# Swapping residues in a nanobody against RidA

The target is the enamine deaminase RidA from Cytophagales, or possibly one domain of it.

Target sequence: MTYYQSDEMASLGLPFSDAVRVDNMLYLSGVVGMIPGKMELVEGGLEAESRQIMENIQKVLQANGSSLENAIKFTIFIDDINRWSDFNKVYVEYFPNKKPARSALGVEGLALGAAVEVECIAVIPD

Starting nanobody, numbered sequentially rather than by an antibody scheme: EVQLQASGGGFVQPGGSLRLSCAASGYIESFYAVGWFRQAPGKEREFVSAIRVRRGPKTYYADSVKGRFTISRDNSKNTVYLQMNSLRAEDTATYYCAPVAFGYDGSLLVSEKYWGQGTQVTVSS

This is the structural model for those sequences.
Amino acid sequence: MTYYQSDEMASLGLPFSDAVRVDNMLYLSGVVGMIPGKMELVEGGLEAESRQIMENIQKVLQANGSSLENAIKFTIFIDDINRWSDFNKVYVEYFPNKKPARSALGVEGLALGAAVEVECIAVIPD
Amino acid sequence: EVQLQASGGGFVQPGGSLRLSCAASGYIESFYAVGWFRQAPGKEREFVSAIRVRRGPKTYYADSVKGRFTISRDNSKNTVYLQMNSLRAEDTATYYCAPVAFGYDGSLLVSEKYWGQGTQVTVSS
Repeated sequence: MTYYQSDEMASLGLPFSDAVRVDNMLYLSGVVGMIPGKMELVEGGLEAESRQIMENIQKVLQANGSSLENAIKFTIFIDDINRWSDFNKVYVEYFPNKKPARSALGVEGLALGAAVEVECIAVIPD
Repeated sequence: EVQLQASGGGFVQPGGSLRLSCAASGYIESFYAVGWFRQAPGKEREFVSAIRVRRGPKTYYADSVKGRFTISRDNSKNTVYLQMNSLRAEDTATYYCAPVAFGYDGSLLVSEKYWGQGTQVTVSS
């Protein structure tokens, strides 16, 4: 079992790892649209946050021998459920072929006042 | 970028009332919540009250102001209000408004770039 955290995220002292590996499975922490290494969201609201989230997830996956094409489950936490379609417009850009399993739900609130947070589970291919 | 401007301060006798306004230059719902903070000379800036501006309201108060201050909002005017009643000399301070959210450790995060000049409240006997 391997605990992964990037150097820039480690400097923030957060009470969680970026990902945990068990066998060929990779479990990522929920990701908000943070500027890497800063306790700060990218500007631009839900659309900009969504793009940054997908990029941040991609980075963690790649650092651990995986990719978005190896993702099997996404869970989407949306601050305002009425913005679900706006999130989808960004999300589908990252899955031009097969799409992983997905749950999406509205929540009371998210860290840093984020508009959206995304959790990913992926496999690490041979 | 949306700006916040505090106003409505003034001079008041102990026991009196004032209403502060925090007006946004654009959509206030671009923030999660808006908070009021105050700083007296020689003291650290302290939290006073906050209200969630996205979706239904949710309010938070420092213990020192509970029962005396009421925070409210009017999102159609992109404005948050702080009604201050039963004012005391120790409420004398410069009052600031800023966006607030909670960090991963549960602490209150404030975006420093929104502090502005604030509005002076003076309660004198």

All structures and binding outcomes here were predicted by computer, and none was measured.

## 1. R55F and L109D

The first candidate paired R55F in CDR2 with L109D in CDR3, and predicted binding was far weaker. The binder's Arg55 had formed a salt bridge with target Asp79 and hydrogen bonds to the backbone of Asp79 and Glu108, which a phenylalanine side chain cannot do. Its Leu109 had only grazed target Met39 and Leu112, greasy neighbours for an aspartate. The model could not place this candidate reliably, and either swap could have been responsible.

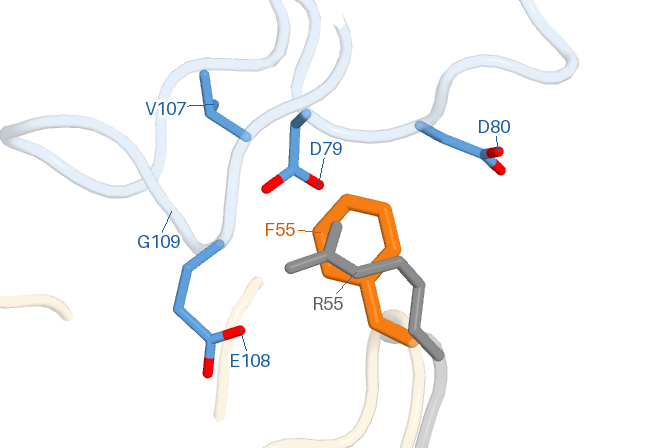
R55F laid onto the earlier pose near target Asp79 and Glu108, with the old side chain gray, the new one orange and target residues blue. Dashes in these pictures mark polar contacts in a single prediction; the description keeps to bonds found in a majority of the models.

## 2. R52N

R52N, in CDR2, made the nanobody less likely to bind, by the model. Arg52 had held target Glu108 through a salt bridge and a hydrogen bond to its backbone. Asparagine is shorter and neutral, so lost reach and charge probably explain why no dependable pose emerged.

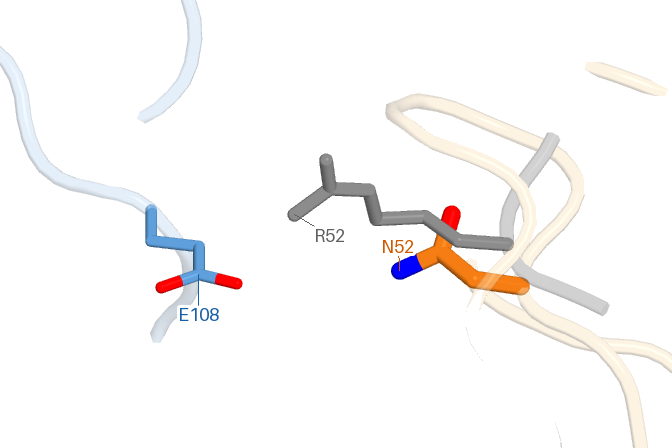
R52N beside target Glu108.

## 3. R55D and K58T

With R55D and K58T together in CDR2, computed binding went down sharply. The binder's Arg55 and Lys58 had paired with target Asp79 and Glu108, respectively. The swaps removed both positive charges and added a negative one, which would be expected to repel this acidic patch. The pose was uncertain, and the starting nanobody remained the best design so far.

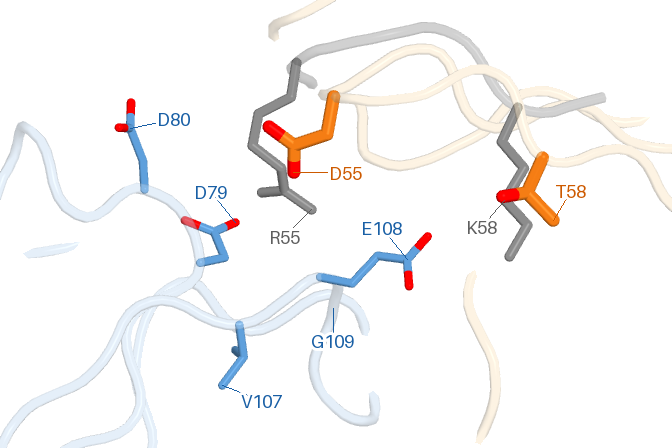
R55D and K58T with target Asp79, Asp80 and Val107 to Gly109.

## 4. F102L and L109W

Two CDR3 swaps, F102L and L109W, gave stronger predicted binding. Binder position 102 kept its backbone-to-backbone hydrogen bond with target Leu112. Where Leu109 had merely brushed the target, the broad ring of Trp109 lay against Met39, Glu40 and Leu112. Elsewhere, binder Tyr32 gained a hydrogen bond to the Glu108 backbone, Arg54 settled against Asp79, and Glu1 met Glu43.

The tryptophan's added surface is a plausible explanation, but neither swap was tested alone. Both were carried forward.

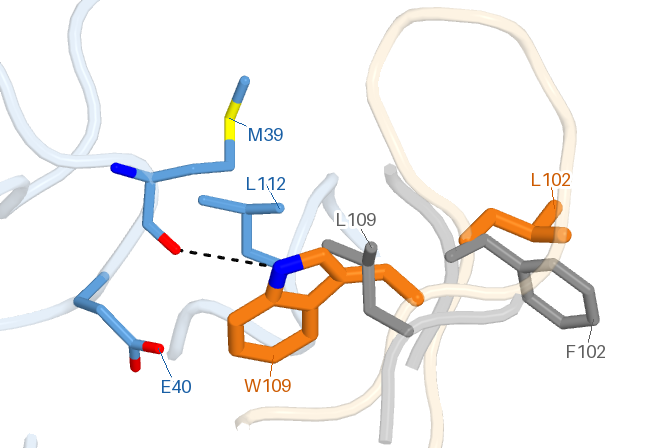
L109W and F102L with target Met39, Glu40 and Leu112.

## 5. L102R

Computed binding went up again with L102R, which joined the best design so far. The contacts do not explain the gain: arginine made the same backbone hydrogen bond to target Leu112 as leucine had. Extra positive charge might suit the target's acidic surface, but no new salt bridge appeared.

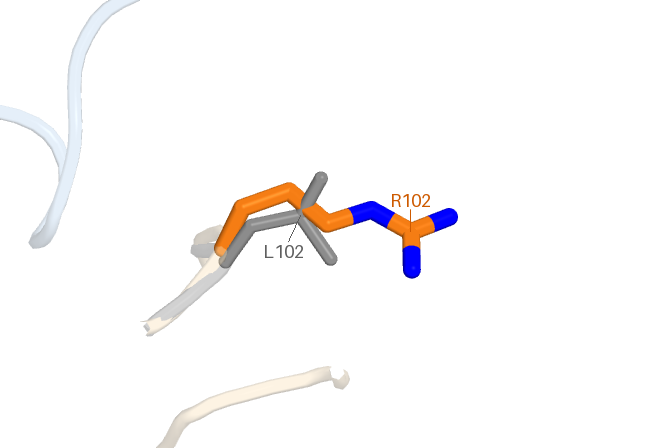
L102R, with no target residue close enough to be drawn.

## 6. Y32A and Y104L

Combining Y32A in CDR1 with Y104L in CDR3 was expected to hurt binding. The binder's Tyr32 had rested against target Asp79 and Gly109 and hydrogen-bonded to the Glu108 backbone, whereas alanine only grazed Gly113. Its Tyr104 had nestled among target Leu14, Phe16, Met39, Ala111 and Leu112. Leucine reached Met34 but lost Ala111 and Leu112.

Binder Arg55 also shifted its contacts from Asp79 toward Val107 and Glu108. Either smaller side chain could account for a looser fit, and neither was kept.

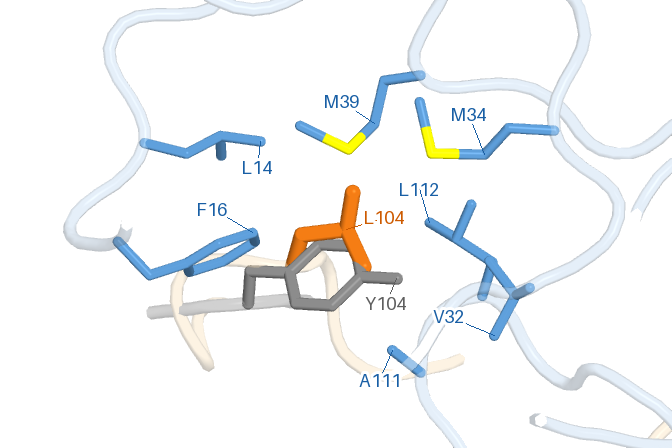
Y104L among target residues including Leu14, Phe16, Met34 and Met39.

## 7. R54V

The single CDR2 swap R54V left the nanobody much less likely to bind, by the model. Arg54 had lain along target Asp79, forming a salt bridge with it and a hydrogen bond to the Gly113 backbone. Valine has neither the length nor the polar tip to bridge those loops, which probably explains why the model found no convincing complex.

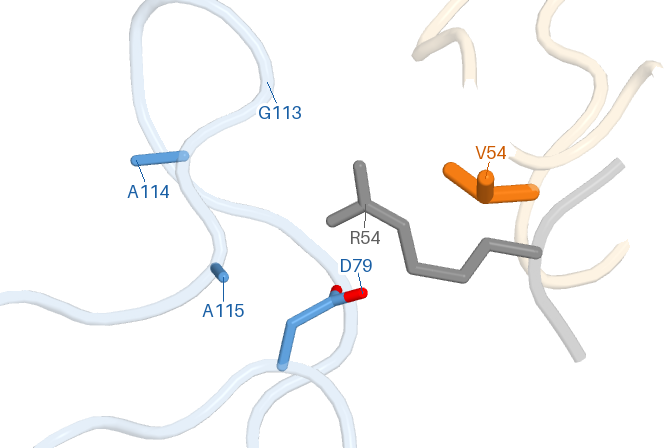
R54V with target Asp79, Gly113, Ala114 and Ala115.

## 8. Y32F and R54S

Predicted binding was far weaker with Y32F and R54S. Lacking the tyrosine hydroxyl, binder Phe32 made no consistent contact, while Ser54 gave up Asp79 and Gly113 and only skimmed target Glu108. Binder Arg55 now leaned on Glu108 but lost its hydrogen bond to that residue's backbone. New contacts from binder Trp109 and Glu112 to target Glu40 did not compensate.

Given R54V, losing the arginine may have been enough, so the hydroxyl's own value stayed unclear.

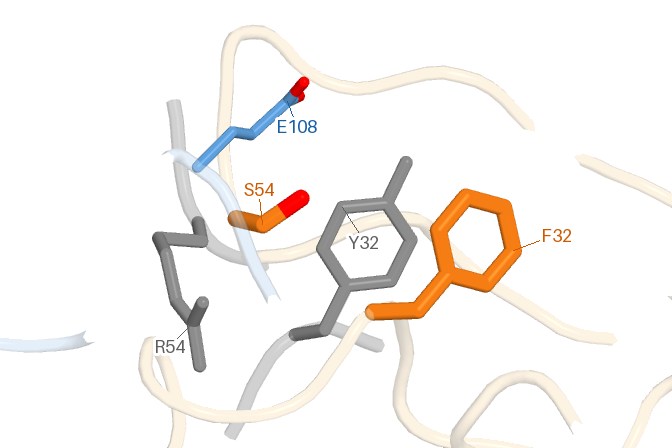
Y32F and R54S near target Glu108, with the old binder laid onto the new pose.

## 9. Y104I

Y104I sent computed binding down steeply, and no trustworthy pose remained. Isoleucine is hydrophobic, but it is short and branches close to the backbone. It probably could not cover the patch from target Leu14 and Phe16 across to Leu112 as the long, flat tyrosine had. Shape seemed to matter here as well as greasiness.

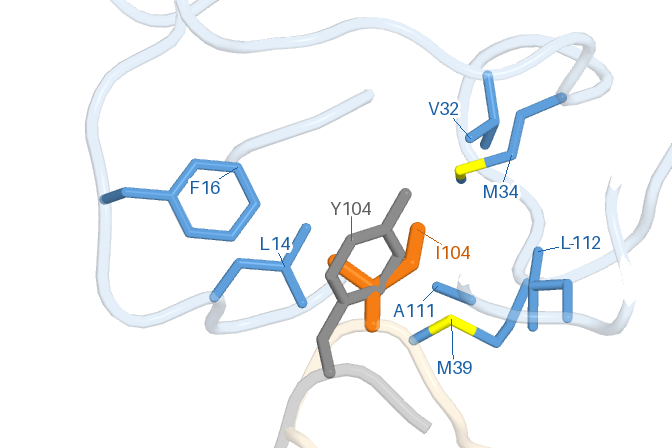
Y104I with target residues including Leu14, Phe16, Met39 and Leu112.

## 10. K58V

With K58V, predicted binding was about the same, and the swap was not adopted. The binder lost its salt bridge from Lys58 to target Glu108, and valine made no lasting contact in its place. That bridge appeared dispensable, perhaps because binder Arg52 also paired with Glu108.

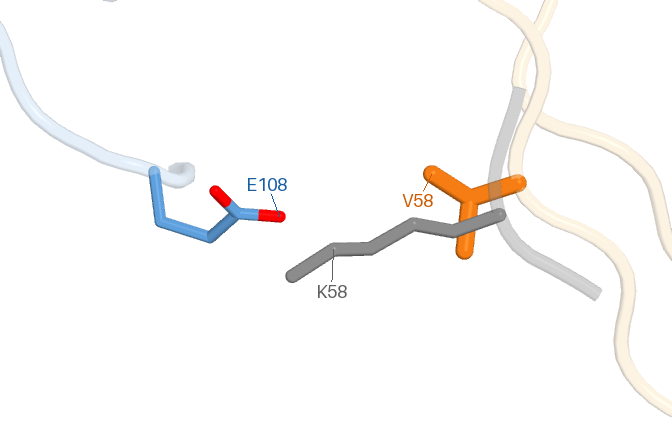
K58V beside target Glu108.

## 11. K58N

K58N, at the same position, was expected to hurt binding. Asparagine exchanged the salt bridge for a glancing contact with target Glu108. Valine had lost that bridge without a penalty, so the missing charge alone cannot explain this result, and the contacts offer no other reason.

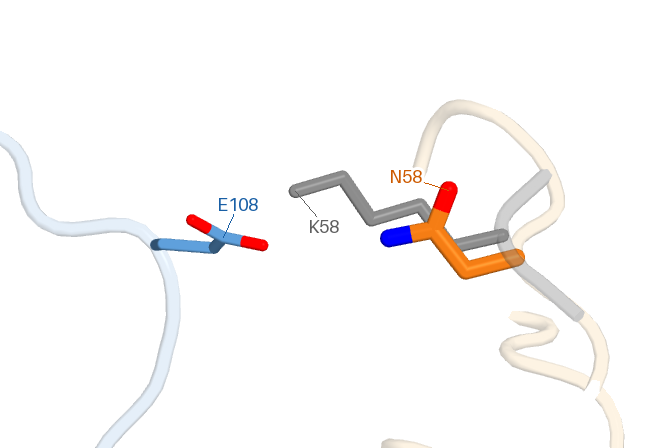
K58N beside target Glu108.

## 12. K58T and G103S

The candidate carrying K58T and the CDR3 swap G103S had weaker predicted binding. Binder Thr58 lost touch with target Glu108, while Ser103 brushed Met39 as well as Leu112, which glycine had already grazed. Binder Trp109 gained contact with Glu40 and a hydrogen bond to the Met39 backbone, but Tyr32 slipped off Asp79.

Replacing a flexible glycine may have strained the loop, though the threonine could equally have been the cause.

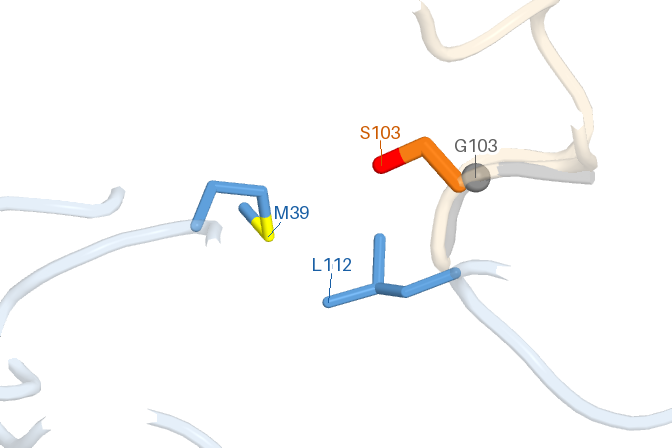
G103S near target Met39 and Leu112.

## 13. R55S and S111V

R55S together with S111V in CDR3 made binding much less likely, by the model, which could not settle on a pose. Serine lacks the charge and reach that binder Arg55 had used at target Asp79 and Glu108. Valine lacks the hydroxyl with which binder Ser111 had hydrogen-bonded to target Glu40.

Every candidate so far without a positive charge at 55 had fared badly, although each also carried a second swap.

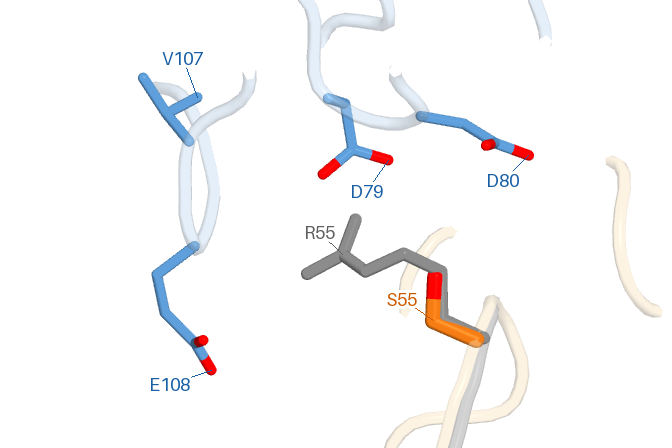
R55S laid onto the earlier pose near target Asp79, Asp80, Val107 and Glu108.

## 14. A101S

Computed binding held roughly level with A101S in CDR3. Serine kept alanine's contact with target Leu112 and added a hydrogen bond to the Gly113 backbone. Target Glu40 changed partners, losing binder Ser111 and forming a salt bridge with binder Lys113. The new hydrogen bond may simply have replaced one to water, and the best design so far kept its alanine.

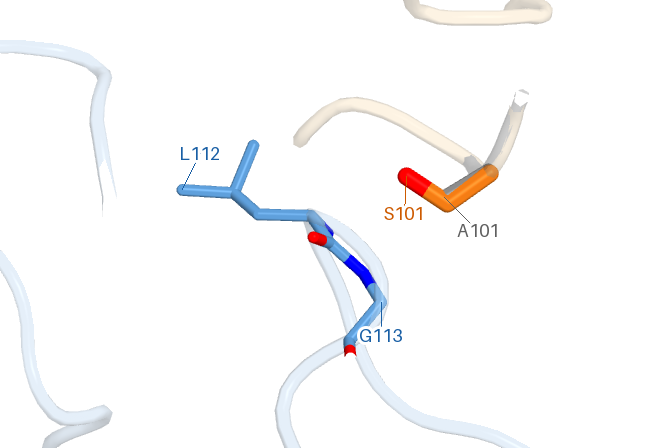
A101S with target Leu112 and Gly113.

## 15. Y104K and K113W

Two CDR3 swaps, Y104K and K113W, made predicted binding far weaker. The first put a charge where the binder's tyrosine had occupied a hydrophobic patch. The second removed the binder's salt bridge to target Glu43. Both changes looked chemically unfavourable, but with no reliable pose and no single swaps to compare, their effects could not be separated.

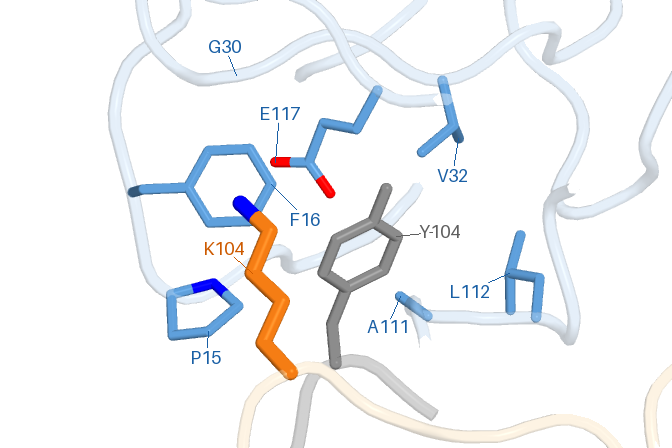
Y104K laid onto the earlier pose among target residues including Phe16, Val32, Leu112 and Glu117.

## 16. R55K

R55K was expected to help binding, and it became part of the best design so far. Lysine preserved the salt bridge to target Asp79 and the hydrogen bonds to the Asp79 and Glu108 backbone. It also hydrogen-bonded to the Val107 backbone and touched Asp80. Its compact charged tip may fit among these backbone oxygens better than arginine's broad, flat one.

Farther away, binder Lys113 lay against target Glu40 and formed a salt bridge with it, while Ser111 lost its hydrogen bond there.

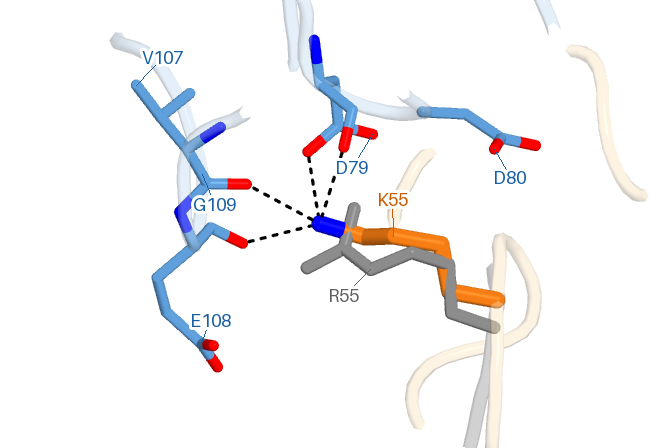
R55K with target Asp79, Asp80 and Val107 to Gly109.

## 17. Y32W

Y32W left predicted binding essentially unchanged and was not kept. Binder Trp32 retained the hydrogen bond to the target's Glu108 backbone but lost tyrosine's close fit against Asp79, Gly109 and Gly113. Alanine and phenylalanine had both lacked that bond, which hints that it matters more than the packing, though both came with other swaps.

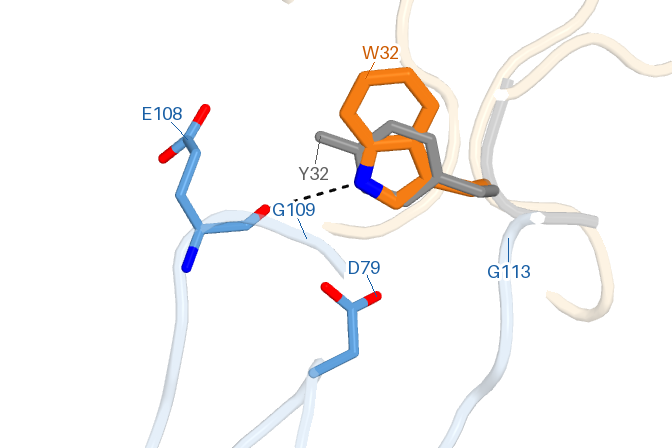
Y32W with target Asp79, Glu108, Gly109 and Gly113.

## 18. R102V

Computed binding went down with R102V, so the arginine stayed. The backbone hydrogen bond to target Leu112 survived, as it had with every residue tried here. The changes lay elsewhere: binder Lys55 lost contact with Asp80, Trp109 with Met39, and Lys113 its close packing with Glu40, while Ser111 regained its hydrogen bond to Glu40. Position 102 may act indirectly, through loop shape or overall charge.

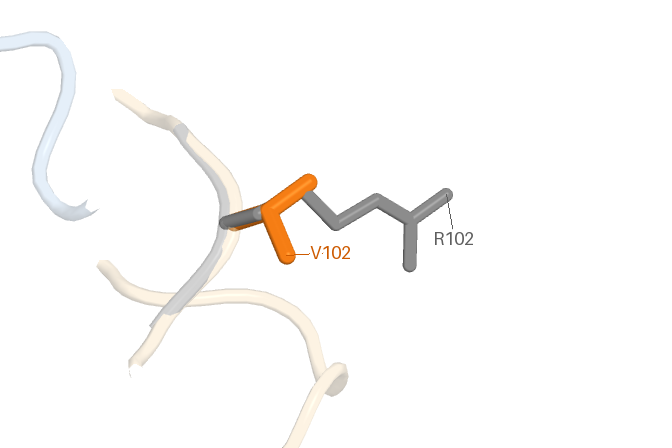
R102V, with no target residue close enough to be drawn.

## What the predictions favor

The best design overall was candidate 16, carrying R55K, F102R and L109W. Its predicted binding was far stronger than the starting nanobody's, and its interface was modelled with confidence.

Final sequence: EVQLQASGGGFVQPGGSLRLSCAASGYIESFYAVGWFRQAPGKEREFVSAIRVRKGPKTYYADSVKGRFTISRDNSKNTVYLQMNSLRAEDTATYYCAPVARGYDGSLWVSEKYWGQGTQVTVSS

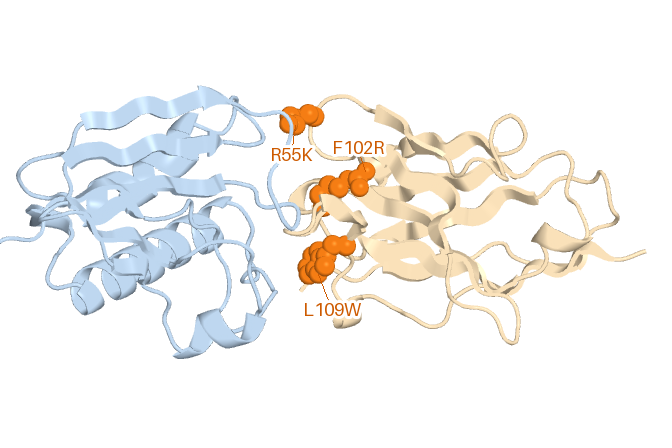
The final complex, with the target pale blue, the binder pale orange and the side chains that differ from the start as orange spheres.

Against the target's acidic Asp79 and Glu108, the predictions favor long, positive side chains in CDR2: arginine at 52 and 54, and lysine at 55. Position 58 was less demanding, accepting valine though not asparagine. In CDR1, position 32 suited an aromatic residue able to donate a hydrogen bond.

Against the target's hydrophobic surface, they favor large rings in CDR3: Tyr104 among Leu14, Phe16, Met39, Ala111 and Leu112, and probably Trp109 over Met39 and Leu112. Binder position 101 accepted small residues, and 102 bound through its backbone but did best as arginine. Binder Lys113 complemented target Glu40 and Glu43, though it was never swapped alone.

The swaps to avoid, by these predictions, are those that shorten or neutralize the arginines at 52 and 54, remove the positive charge at 55, or replace Tyr104 with an aliphatic or charged side chain.